A methionine surrounded by phenylalanines marks a greasy patch on the helices of the target, a bacterial N-acetyltransferase. Lysines and an arginine line its rim. The binder is a helical miniprotein of 93 residues.

Target sequence: MGDVLAKHKKVELIIGKHVDLREVELSDAEFILSLRTDELKSKFLHKTENDLQKQIEYLKNYKTLDNEYYFIIENKKGNPLGTVRLYNLKENQCTGGSWIMKSGSTVQEVIEGDLLLQHFVFNILNLENNYFDVRKGNNKVIKFHKMKGAKEINQDEKNFYFVLNKRDFEKSKDFFSNLL

Starting binder: MKLIEILRYMAERFEDDDDFLSAEEMKEFMKKELKKYEDESKDEKKYKFAKGKLESIFDDDEFKKASPAERHKQLSEKLLDAADFLEWLNDDN

Folding the sequences together gives this model.
């Protein structure tokens, strides 16, 4: 039963000007839970369980997977600011989710966190398409994704669904990087 | 005049359906208005962002194929989006 466990591929620190992305550790469970609990007030973001035990078990399971990536977004002092996740990795595509930034993060930190994730998707993993959703009503984030070249492909009662392809991201990334 | 105000002014100008400009005329009008801001601005990063991002629409195939009325609507929307994004970036958060 346990003689073939999937080994998770370690990801090196992804360095930005305002933030860094690092892979989650088990010790991040309390931060992640605290962050998700703050988002529960909107009740549209994700699973709503306030249970440290379940968060720890989720991270233990994540460490056994080879088809997902889960990041902490840190400021340059190493303090955690948020999370972002990739899943459903396939030959040329993935799905992004769980992009949550704590209150008080600067707009530059929020924006660069996403840009670093897209860099990881398109330039490090060399995928062609990143699928993701955004809560309806999050208009500033929706506009930001569209300005990056993301295309709306679907919606439901809670979310808009987007795809960002590598070519469109490459056309726009320098405008945002130079702005930051 | 602030960059955000100029962007919104141009968006208002393009919302009027009475007198459609060609794509070339739209681009030249936009360059002219943005240059007035450049001459007095200290915020070169935001100016270069707005100018570069907005001018790139004129190379977009879907924009080129659109009717004159639709091009006016699309450019007006892009100008407002840029203004809103720069306003968000100026937030002290």
């Amino acid at each position: 039963m346990g003689d073939v466990l999937a080994k998770h591929k370690k990801v090196e620190l992804i360095i930005g000007k305002h933030v860094d992305l690092r892979e989650v550790e088990l010790s991040d469970a309390e931060f992640i839970l605290s962050l998700r609990t703050d988002e529960l007030k909107s009740k549209f973001l994700h699973k709503t369980e306030n249970d440290l035990q379940k968060q720890i078990e989720y991270l233990k399971n994540y460490k056994t997977l080879d088809n997902e990536y889960y990041f902490i977004i840190e400021n340059k002092k190493g303090n955690p600011l948020g999370t972002v996740r990739l899943y459903n990795l396939k030959e040329n595509q993935c799905t992004g989710g769980s992009w949550i930034m704590k209150s008080g993060s600067t707009v530059q930190e929020v924006i660069e966190g996403d840009l670093l994730l897209q860099h990881f998707v398109f330039n490090i993993l060399n995928l062609e398409n990143n699928y993701f959703d955004v809560r309806k009503g999050n208009n500033k984030v929706i506009k930001f994704h569209k300005m990056k070249g993301a295309k709306e492909i679907n919606q439901d009662e809670k979310n808009f669904y987007f795809v960002l392809n590598k070519r469109d991201f490459e056309k726009s990334k320098d405008f945002f990087s130079n702005l930051l | 005049m602030k960059l955000i105000e100029i962007l919104r002014y141009m968006a208002e100008r393009f919302e009027d359906d009475d007198d459609f400009l060609s794509a070339e005329e739209m681009k030249e009008f936009m360059k002219k208005e943005l240059k007035k801001y450049e001459d007095e601005s200290k915020d070169e990063k935001k100016y270069k962002f707005a100018k570069g991002k907005l001018e790139s629409i004129f190379d977009d195939d879907e924009f080129k194929k659109a009717s004159p009325a639709e091009r006016h609507k699309q450019l007006s929307e892009k100008l407002l989006d840029a203004a809103d994004f720069l306003e968000w970036l100026n937030d002290d958060n």

All structures here are computed, and every verdict on binding rests on a prediction for the interface, not on a measurement.

At the start, binder Phe49 on helix 3 and Phe85 on helix 5 cover the patch, sharing the target's Met147, Phe176 and Leu179. Binder Asp81 and Asp84 pair with target Lys143. Each mutant is made from the best design so far, called the template, and compared with it. Mutations are always in the binder, and residues numbered above 100 always belong to the target.

## Mutant 1: positions 53 and 81

Lys53 to Ala with Asp81 to Asn is expected to help. Lys53, on helix 3, hydrogen-bonds to the backbone of target Met147 and lies against Phe175. Alanine gives up the bond but keeps the ring contact. On helix 5, Asn81 loses the aspartate's salt bridge to Lys143 and only grazes Met147. Elsewhere, binder Lys48 reaches Asn178 and Asp59 gains a backbone hydrogen bond to Arg167.

Removing charges beside a hydrophobic patch may make it easier to bury, though neither mutation can be credited alone. Both go into the template.

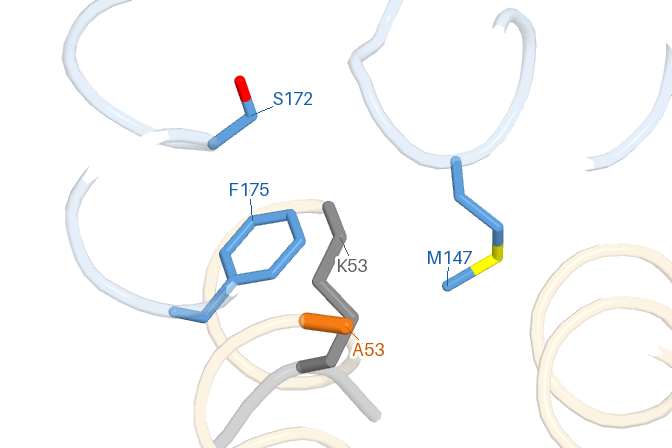
Lys53 to Ala near target Met147, Ser172 and Phe175, with the old side chain gray, the new one orange and target residues blue. These views use one predicted model apiece and draw its polar contacts as dashes; only those that persist from model to model count as bonds in the text.

## Mutant 2: positions 45 and 62

With Lys45 to Leu and Glu62 to Asp, predicted binding is much weaker. Lys45 only brushes the target's C-terminal end, whereas leucine settles against Gln108 and Leu179. On helix 4, the shorter Asp62 loses the glutamate's contact with Lys151. The binder shifts, separating its Phe49 from Phe176 and its Asp59 from Arg167. The new hydrophobic contact seems a poor trade for these, and the template stays.

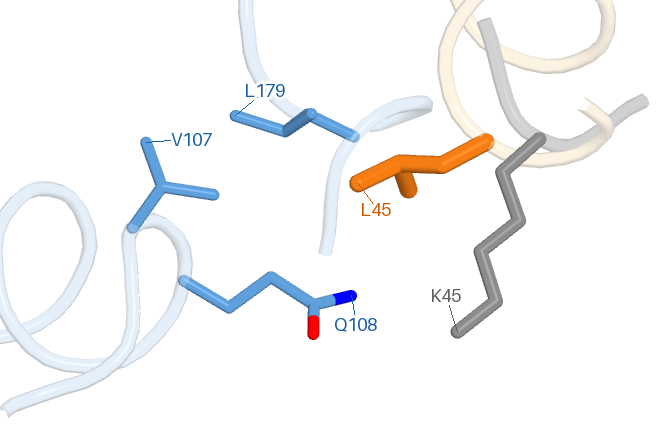
Lys45 to Leu near target Val107, Gln108 and Leu179, with the old binder laid onto the new pose.

## Mutant 3: positions 48 and 88

Lys48 to Asn with Trp88 to Phe leaves predicted binding about the same. Asn48 keeps the contact with target Asn178 and adds a backbone hydrogen bond. Trp88, on helix 5, rests only on Lys140 in this template, while phenylalanine also meets Asn139 and Lys143. Extra contact with this polar rim apparently adds little. Neither mutation is kept.

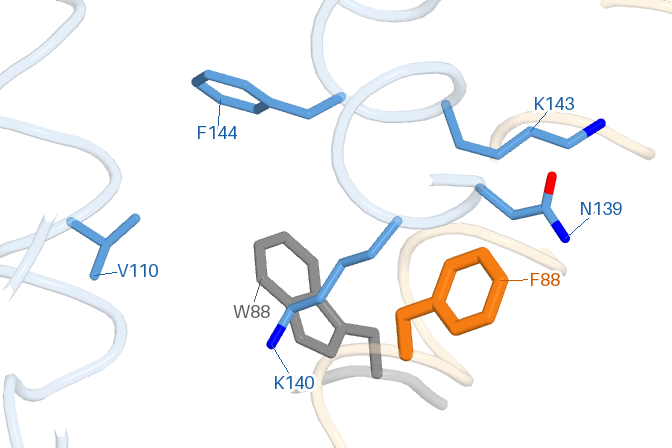
Trp88 to Phe among target Val110, Asn139, Lys140, Lys143 and Phe144.

## Mutant 4: positions 49 and 53

Phe49 to Leu together with Ala53 to Lys is expected to hurt badly. In the template, Phe49 spans target Met147, Phe175, Phe176 and Leu179, and Ala53 sits against Phe175. The mutant cannot be placed reliably on the target, so its contacts are unknown. A smaller side chain on the patch and a restored charge beside it could both contribute. The pair is dropped.

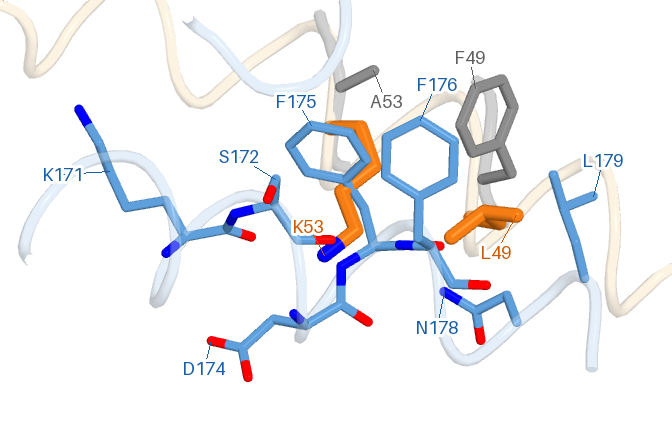
Phe49 to Leu and Ala53 to Lys, laid onto the earlier pose near target Phe175, Phe176 and Leu179.

## Mutant 5: positions 61 and 85

No real change in binding is predicted for Asp61 to Ile plus Phe85 to Met. Ile61 forfeits a salt bridge to target Arg167 and hardly reaches it. Met85 retains the ring's contacts with Ile111, Phe144 and Phe176 but leaves Met147 and Leu179. A flexible hydrophobic chain seems adequate here, and the salt bridge looks dispensable. The template is unchanged.

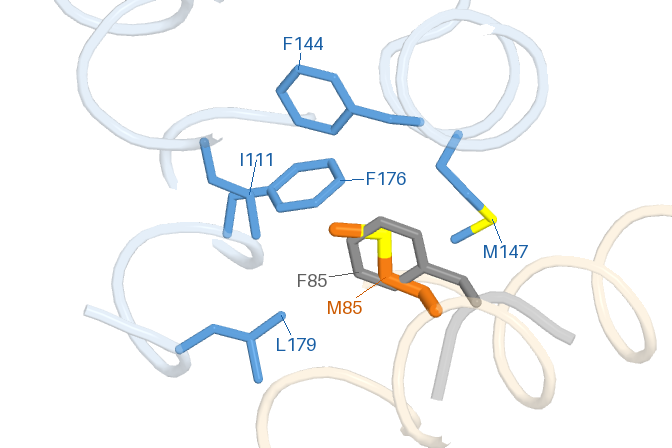
Phe85 to Met beside target Ile111, Phe144, Met147, Phe176 and Leu179.

## Mutant 6: positions 88 and 92

Trp88 to Phe, now with Asp92 to Arg, is expected to make little difference. Phe88 again extends from target Lys140 to Asn139 and Lys143. Asp92 has no lasting partner, and arginine merely skims Val107 and Lys140, probably too lightly for its charge to matter. Neither is carried forward.

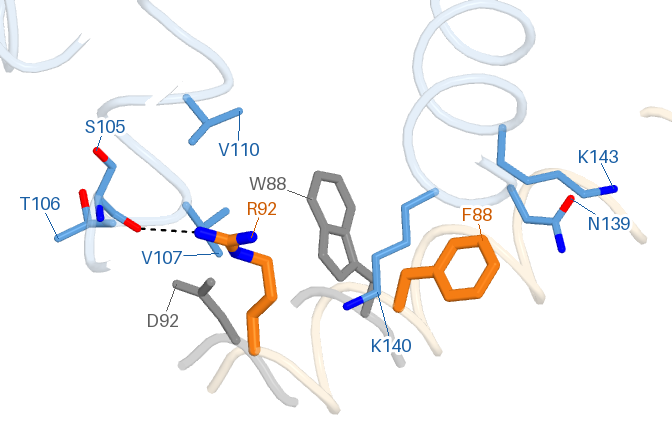
Trp88 to Phe and Asp92 to Arg near target Val107, Asn139, Lys140 and Lys143.

## Mutant 7: positions 49 and 53

Predicted binding is far weaker after Phe49 to Val and Ala53 to Ser. Valine touches only target Phe175, losing Met147, Phe176 and Leu179. Serine keeps the alanine's contact with Phe175. Binder Trp88 gains Ile111 and Phe144, but Lys48 and Asp59 lose their partners. The likeliest cause is that valine is too short to cover the patch, although the serine may share the blame. The template stands.

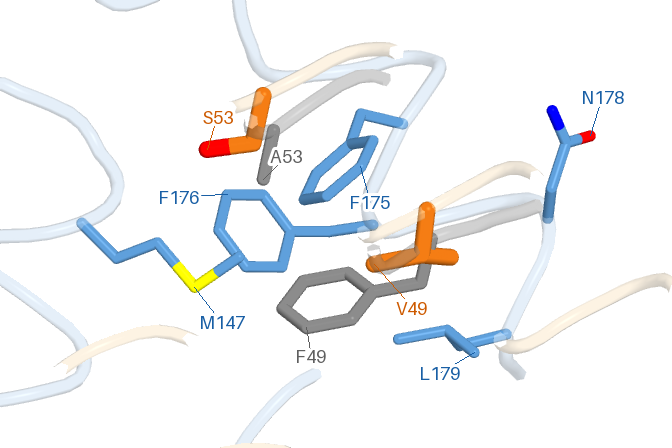
Phe49 to Val and Ala53 to Ser facing target Met147, Phe175, Phe176 and Leu179.

## Mutant 8: positions 78 and 88

Lys78 to Trp and Trp88 to Gln make predicted binding stronger. Lys78, on helix 5, scarcely reaches target Lys146 and Met147, whereas tryptophan lies against Met147 and Phe175. Gln88 stays on Lys140 and adds a hydrogen bond to its backbone. Binder Lys48 also gains a backbone hydrogen bond to Asn178.

Each new side chain matches its surroundings, with an aromatic ring on the greasy patch and an amide on the polar rim. Either or both may explain the gain. This mutant becomes the template.

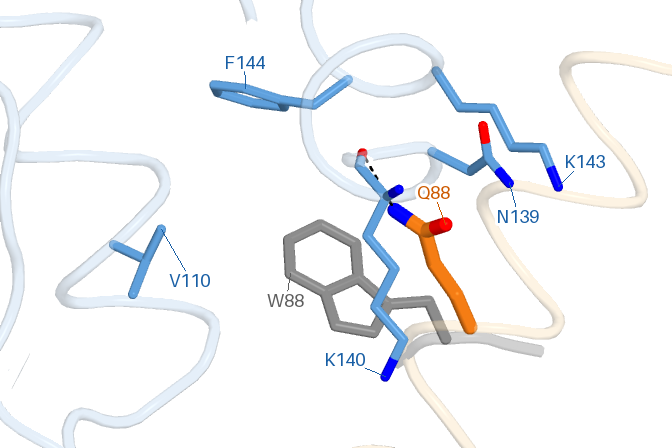
Trp88 to Gln among target Val110, Asn139, Lys140, Lys143 and Phe144.

## Mutant 9: positions 8 and 85

For Arg8 to Asn with Phe85 to Leu, predicted binding holds about level. Position 8, on helix 1, stays clear of the target in both forms. Leu85 keeps Met147 and Phe176, gives up Phe144 and Leu179, and picks up Ile111. As with methionine, a sizeable nonpolar side chain seems enough at this position. The template keeps Arg8 and Phe85.

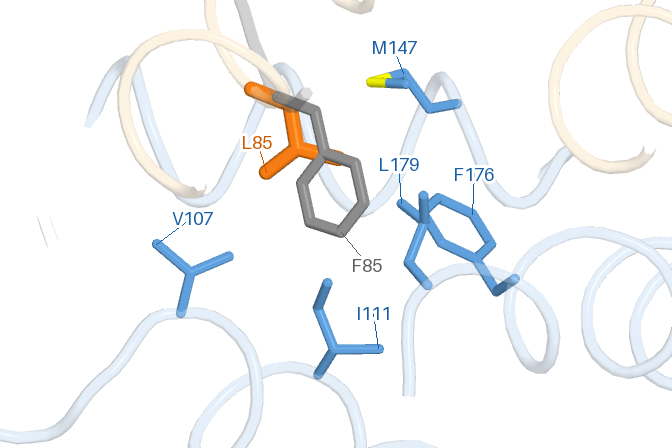
Phe85 to Leu near target Ile111, Met147, Phe176 and Leu179, with the old binder laid onto the new pose.

## Mutant 10: positions 43 and 49

A large loss of binding is predicted for Asp43 to Ser with Phe49 to Leu. Position 43 lies in a loop and engages the target in neither form. Leu49 touches Phe175, Asn178 and Leu179 but no longer reaches Met147 or Phe176. Nearby, binder Lys48 leaves Asn178 and Ser56 leaves Phe175. This points to position 49, where the ring may both fill the patch and seat helix 3. Both mutations are discarded.

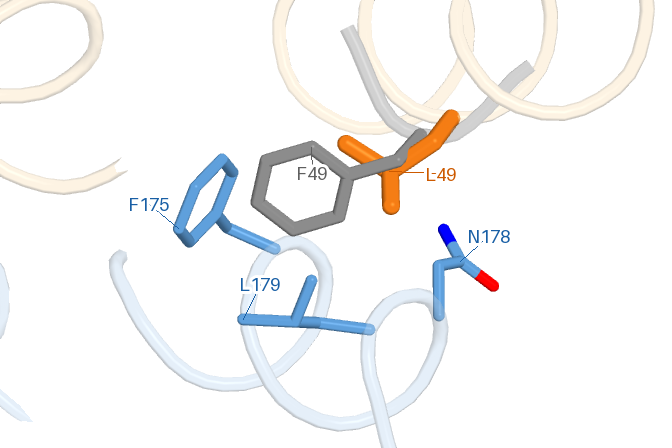
Phe49 to Leu near target Phe175, Asn178 and Leu179, with the old binder laid onto the new pose.

## Mutant 11: positions 49 and 85

Phe49 to Ile combined with Phe85 to Leu is expected to hurt severely. Ile49 meets only target Phe175 and Asn178, and Leu85 only Ile111 and Phe176, so both let go of Met147 and Leu179. Binder Leu86 and Leu89 move onto Leu179, apparently without compensating. Since Leu85 is tolerated in mutant 9, suspicion falls on Ile49 or on losing the rings together. The template remains.

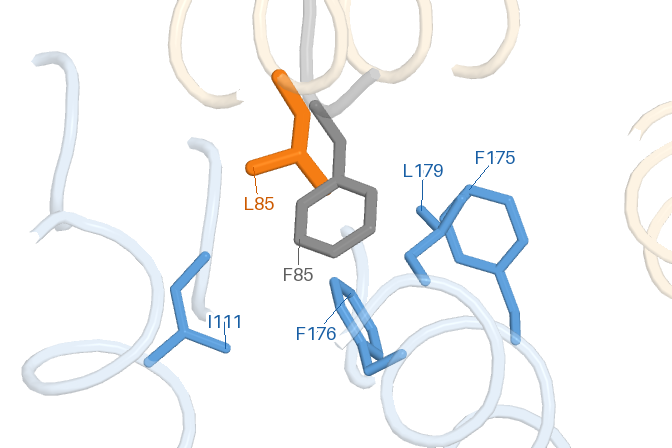
Phe85 to Leu near target Ile111, Phe175, Phe176 and Leu179, with the old binder laid onto the new pose.

## Mutant 12: positions 59 and 81

Asp59 to Thr and Asn81 to Trp leave predicted binding much weaker. Thr59 loses the backbone hydrogen bond to target Arg167. In this template, Asn81 bonds to the backbone of Lys143 and touches Met147. Tryptophan bonds to the backbone of Lys140 instead and spreads across Lys140, Lys143, Phe144 and Met147.

The pose shifts, taking binder Ala53 off Phe175 and Lys48 off Asn178. The bulky ring may pry helix 3 from its seat, but its effect cannot be separated from that of Thr59. Neither is kept.

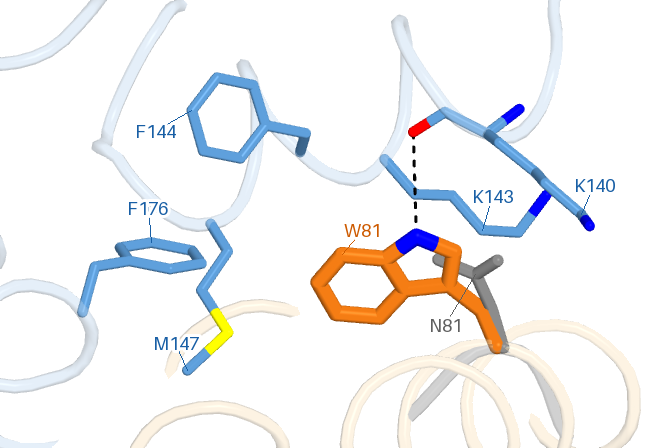
Asn81 to Trp near target Lys140, Lys143, Phe144 and Met147, with the old binder laid onto the new pose.

## Mutant 13: positions 49 and 59

Binding is predicted to be far weaker with Phe49 to Tyr and Asp59 to Tyr. No dependable complex emerges, so the fate of the ring's contacts with the patch and of the bond from Asp59 to target Arg167 is unknown. Tyr49 may push a hydroxyl into nonpolar surroundings, and Tyr59 removes an acid near an arginine. Either could be responsible, and the template stays.

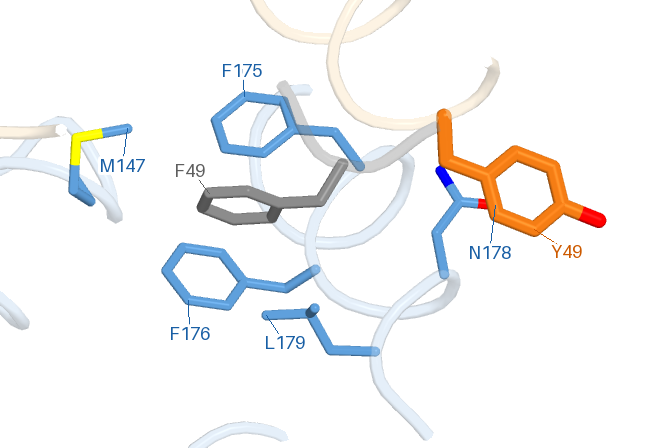
Phe49 to Tyr, laid onto the earlier pose near target Met147, Phe175, Phe176 and Leu179.

## Mutant 14: positions 52 and 88

The pairing of Gly52 to Val with Gln88 to Thr is expected to hurt greatly. Gly52 only grazes target Phe175. Valine presses against it, while binder Ser56 loses that ring and Lys48 loses its bond to Asn178. Thr88 touches Lys140 and Lys143 but lacks the glutamine's backbone hydrogen bond. Valine may hold helix 3 too far out, and both new residues are beta-branched, which helices tend to disfavor. The pair is set aside.

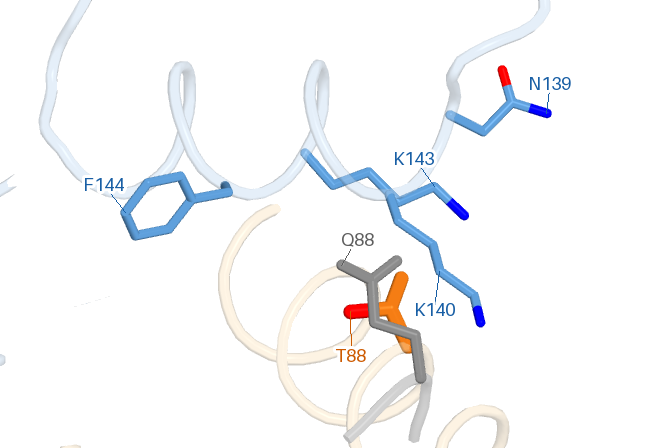
Gln88 to Thr beside target Asn139, Lys140, Lys143 and Phe144.

## Mutant 15: positions 59 and 81

With Asp59 to Gly and Asn81 to Asp, predicted binding is weaker. Gly59 loses the bond to target Arg167. Asp81 touches Lys143 and Met147, but it cannot donate the amide's hydrogen bond to the Lys143 backbone and forms no salt bridge in exchange. Binder Asp92 also loses its salt bridge to Lys140. The lost polar contacts plausibly explain the decline, and neither mutation is adopted.

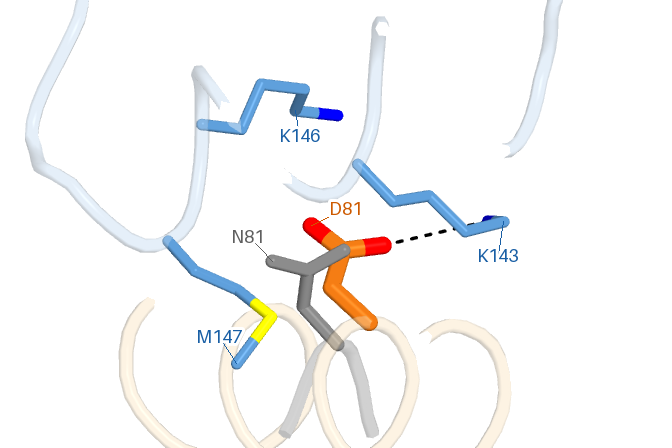
Asn81 to Asp near target Lys143, Lys146 and Met147.

## The final design

Mutant 8 is the best overall, carrying Lys53 to Ala, Lys78 to Trp, Asn in place of Asp81, and Trp88 to Gln. Its predicted binding is much stronger than that of the starting binder, and its interface is modelled with confidence.

Final binder: MKLIEILRYMAERFEDDDDFLSAEEMKEFMKKELKKYEDESKDEKKYKFAKGALESIFDDDEFKKASPAERHKQLSEWLLNAADFLEQLNDDN

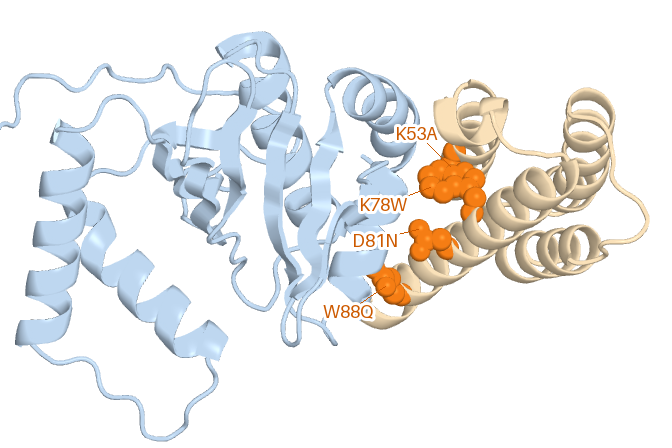
The final complex, with the target pale blue, the binder pale orange and side chains that differ from the start as orange spheres.

## What the target wants

The predictions favor broad hydrophobic cover of target Met147, Phe175, Phe176 and Leu179. Phenylalanine at binder position 49 looks central, since every mutant with Leu, Val, Ile or Tyr there fares far worse, though each carries a second mutation. Position 85 is more forgiving, accepting Met or Leu while Phe49 remains. Trp78 extends the cover, and small residues at 52 and 53 appear to let helix 3 lie close to Phe175.

At the rim, the favored design uses the amides of Asn81 and Gln88 to bond with the target backbone at Lys143 and Lys140, while binder Asp84 and Asp92 pair with those lysines. Asp59 is worth keeping near Arg167, as every mutant replacing it has weaker predicted binding, again never in isolation.

The predictions argue against shrinking the ring at 49, and suggest caution with added bulk at 45, 52 or 81. New contacts there come with the loss of existing ones along helix 3.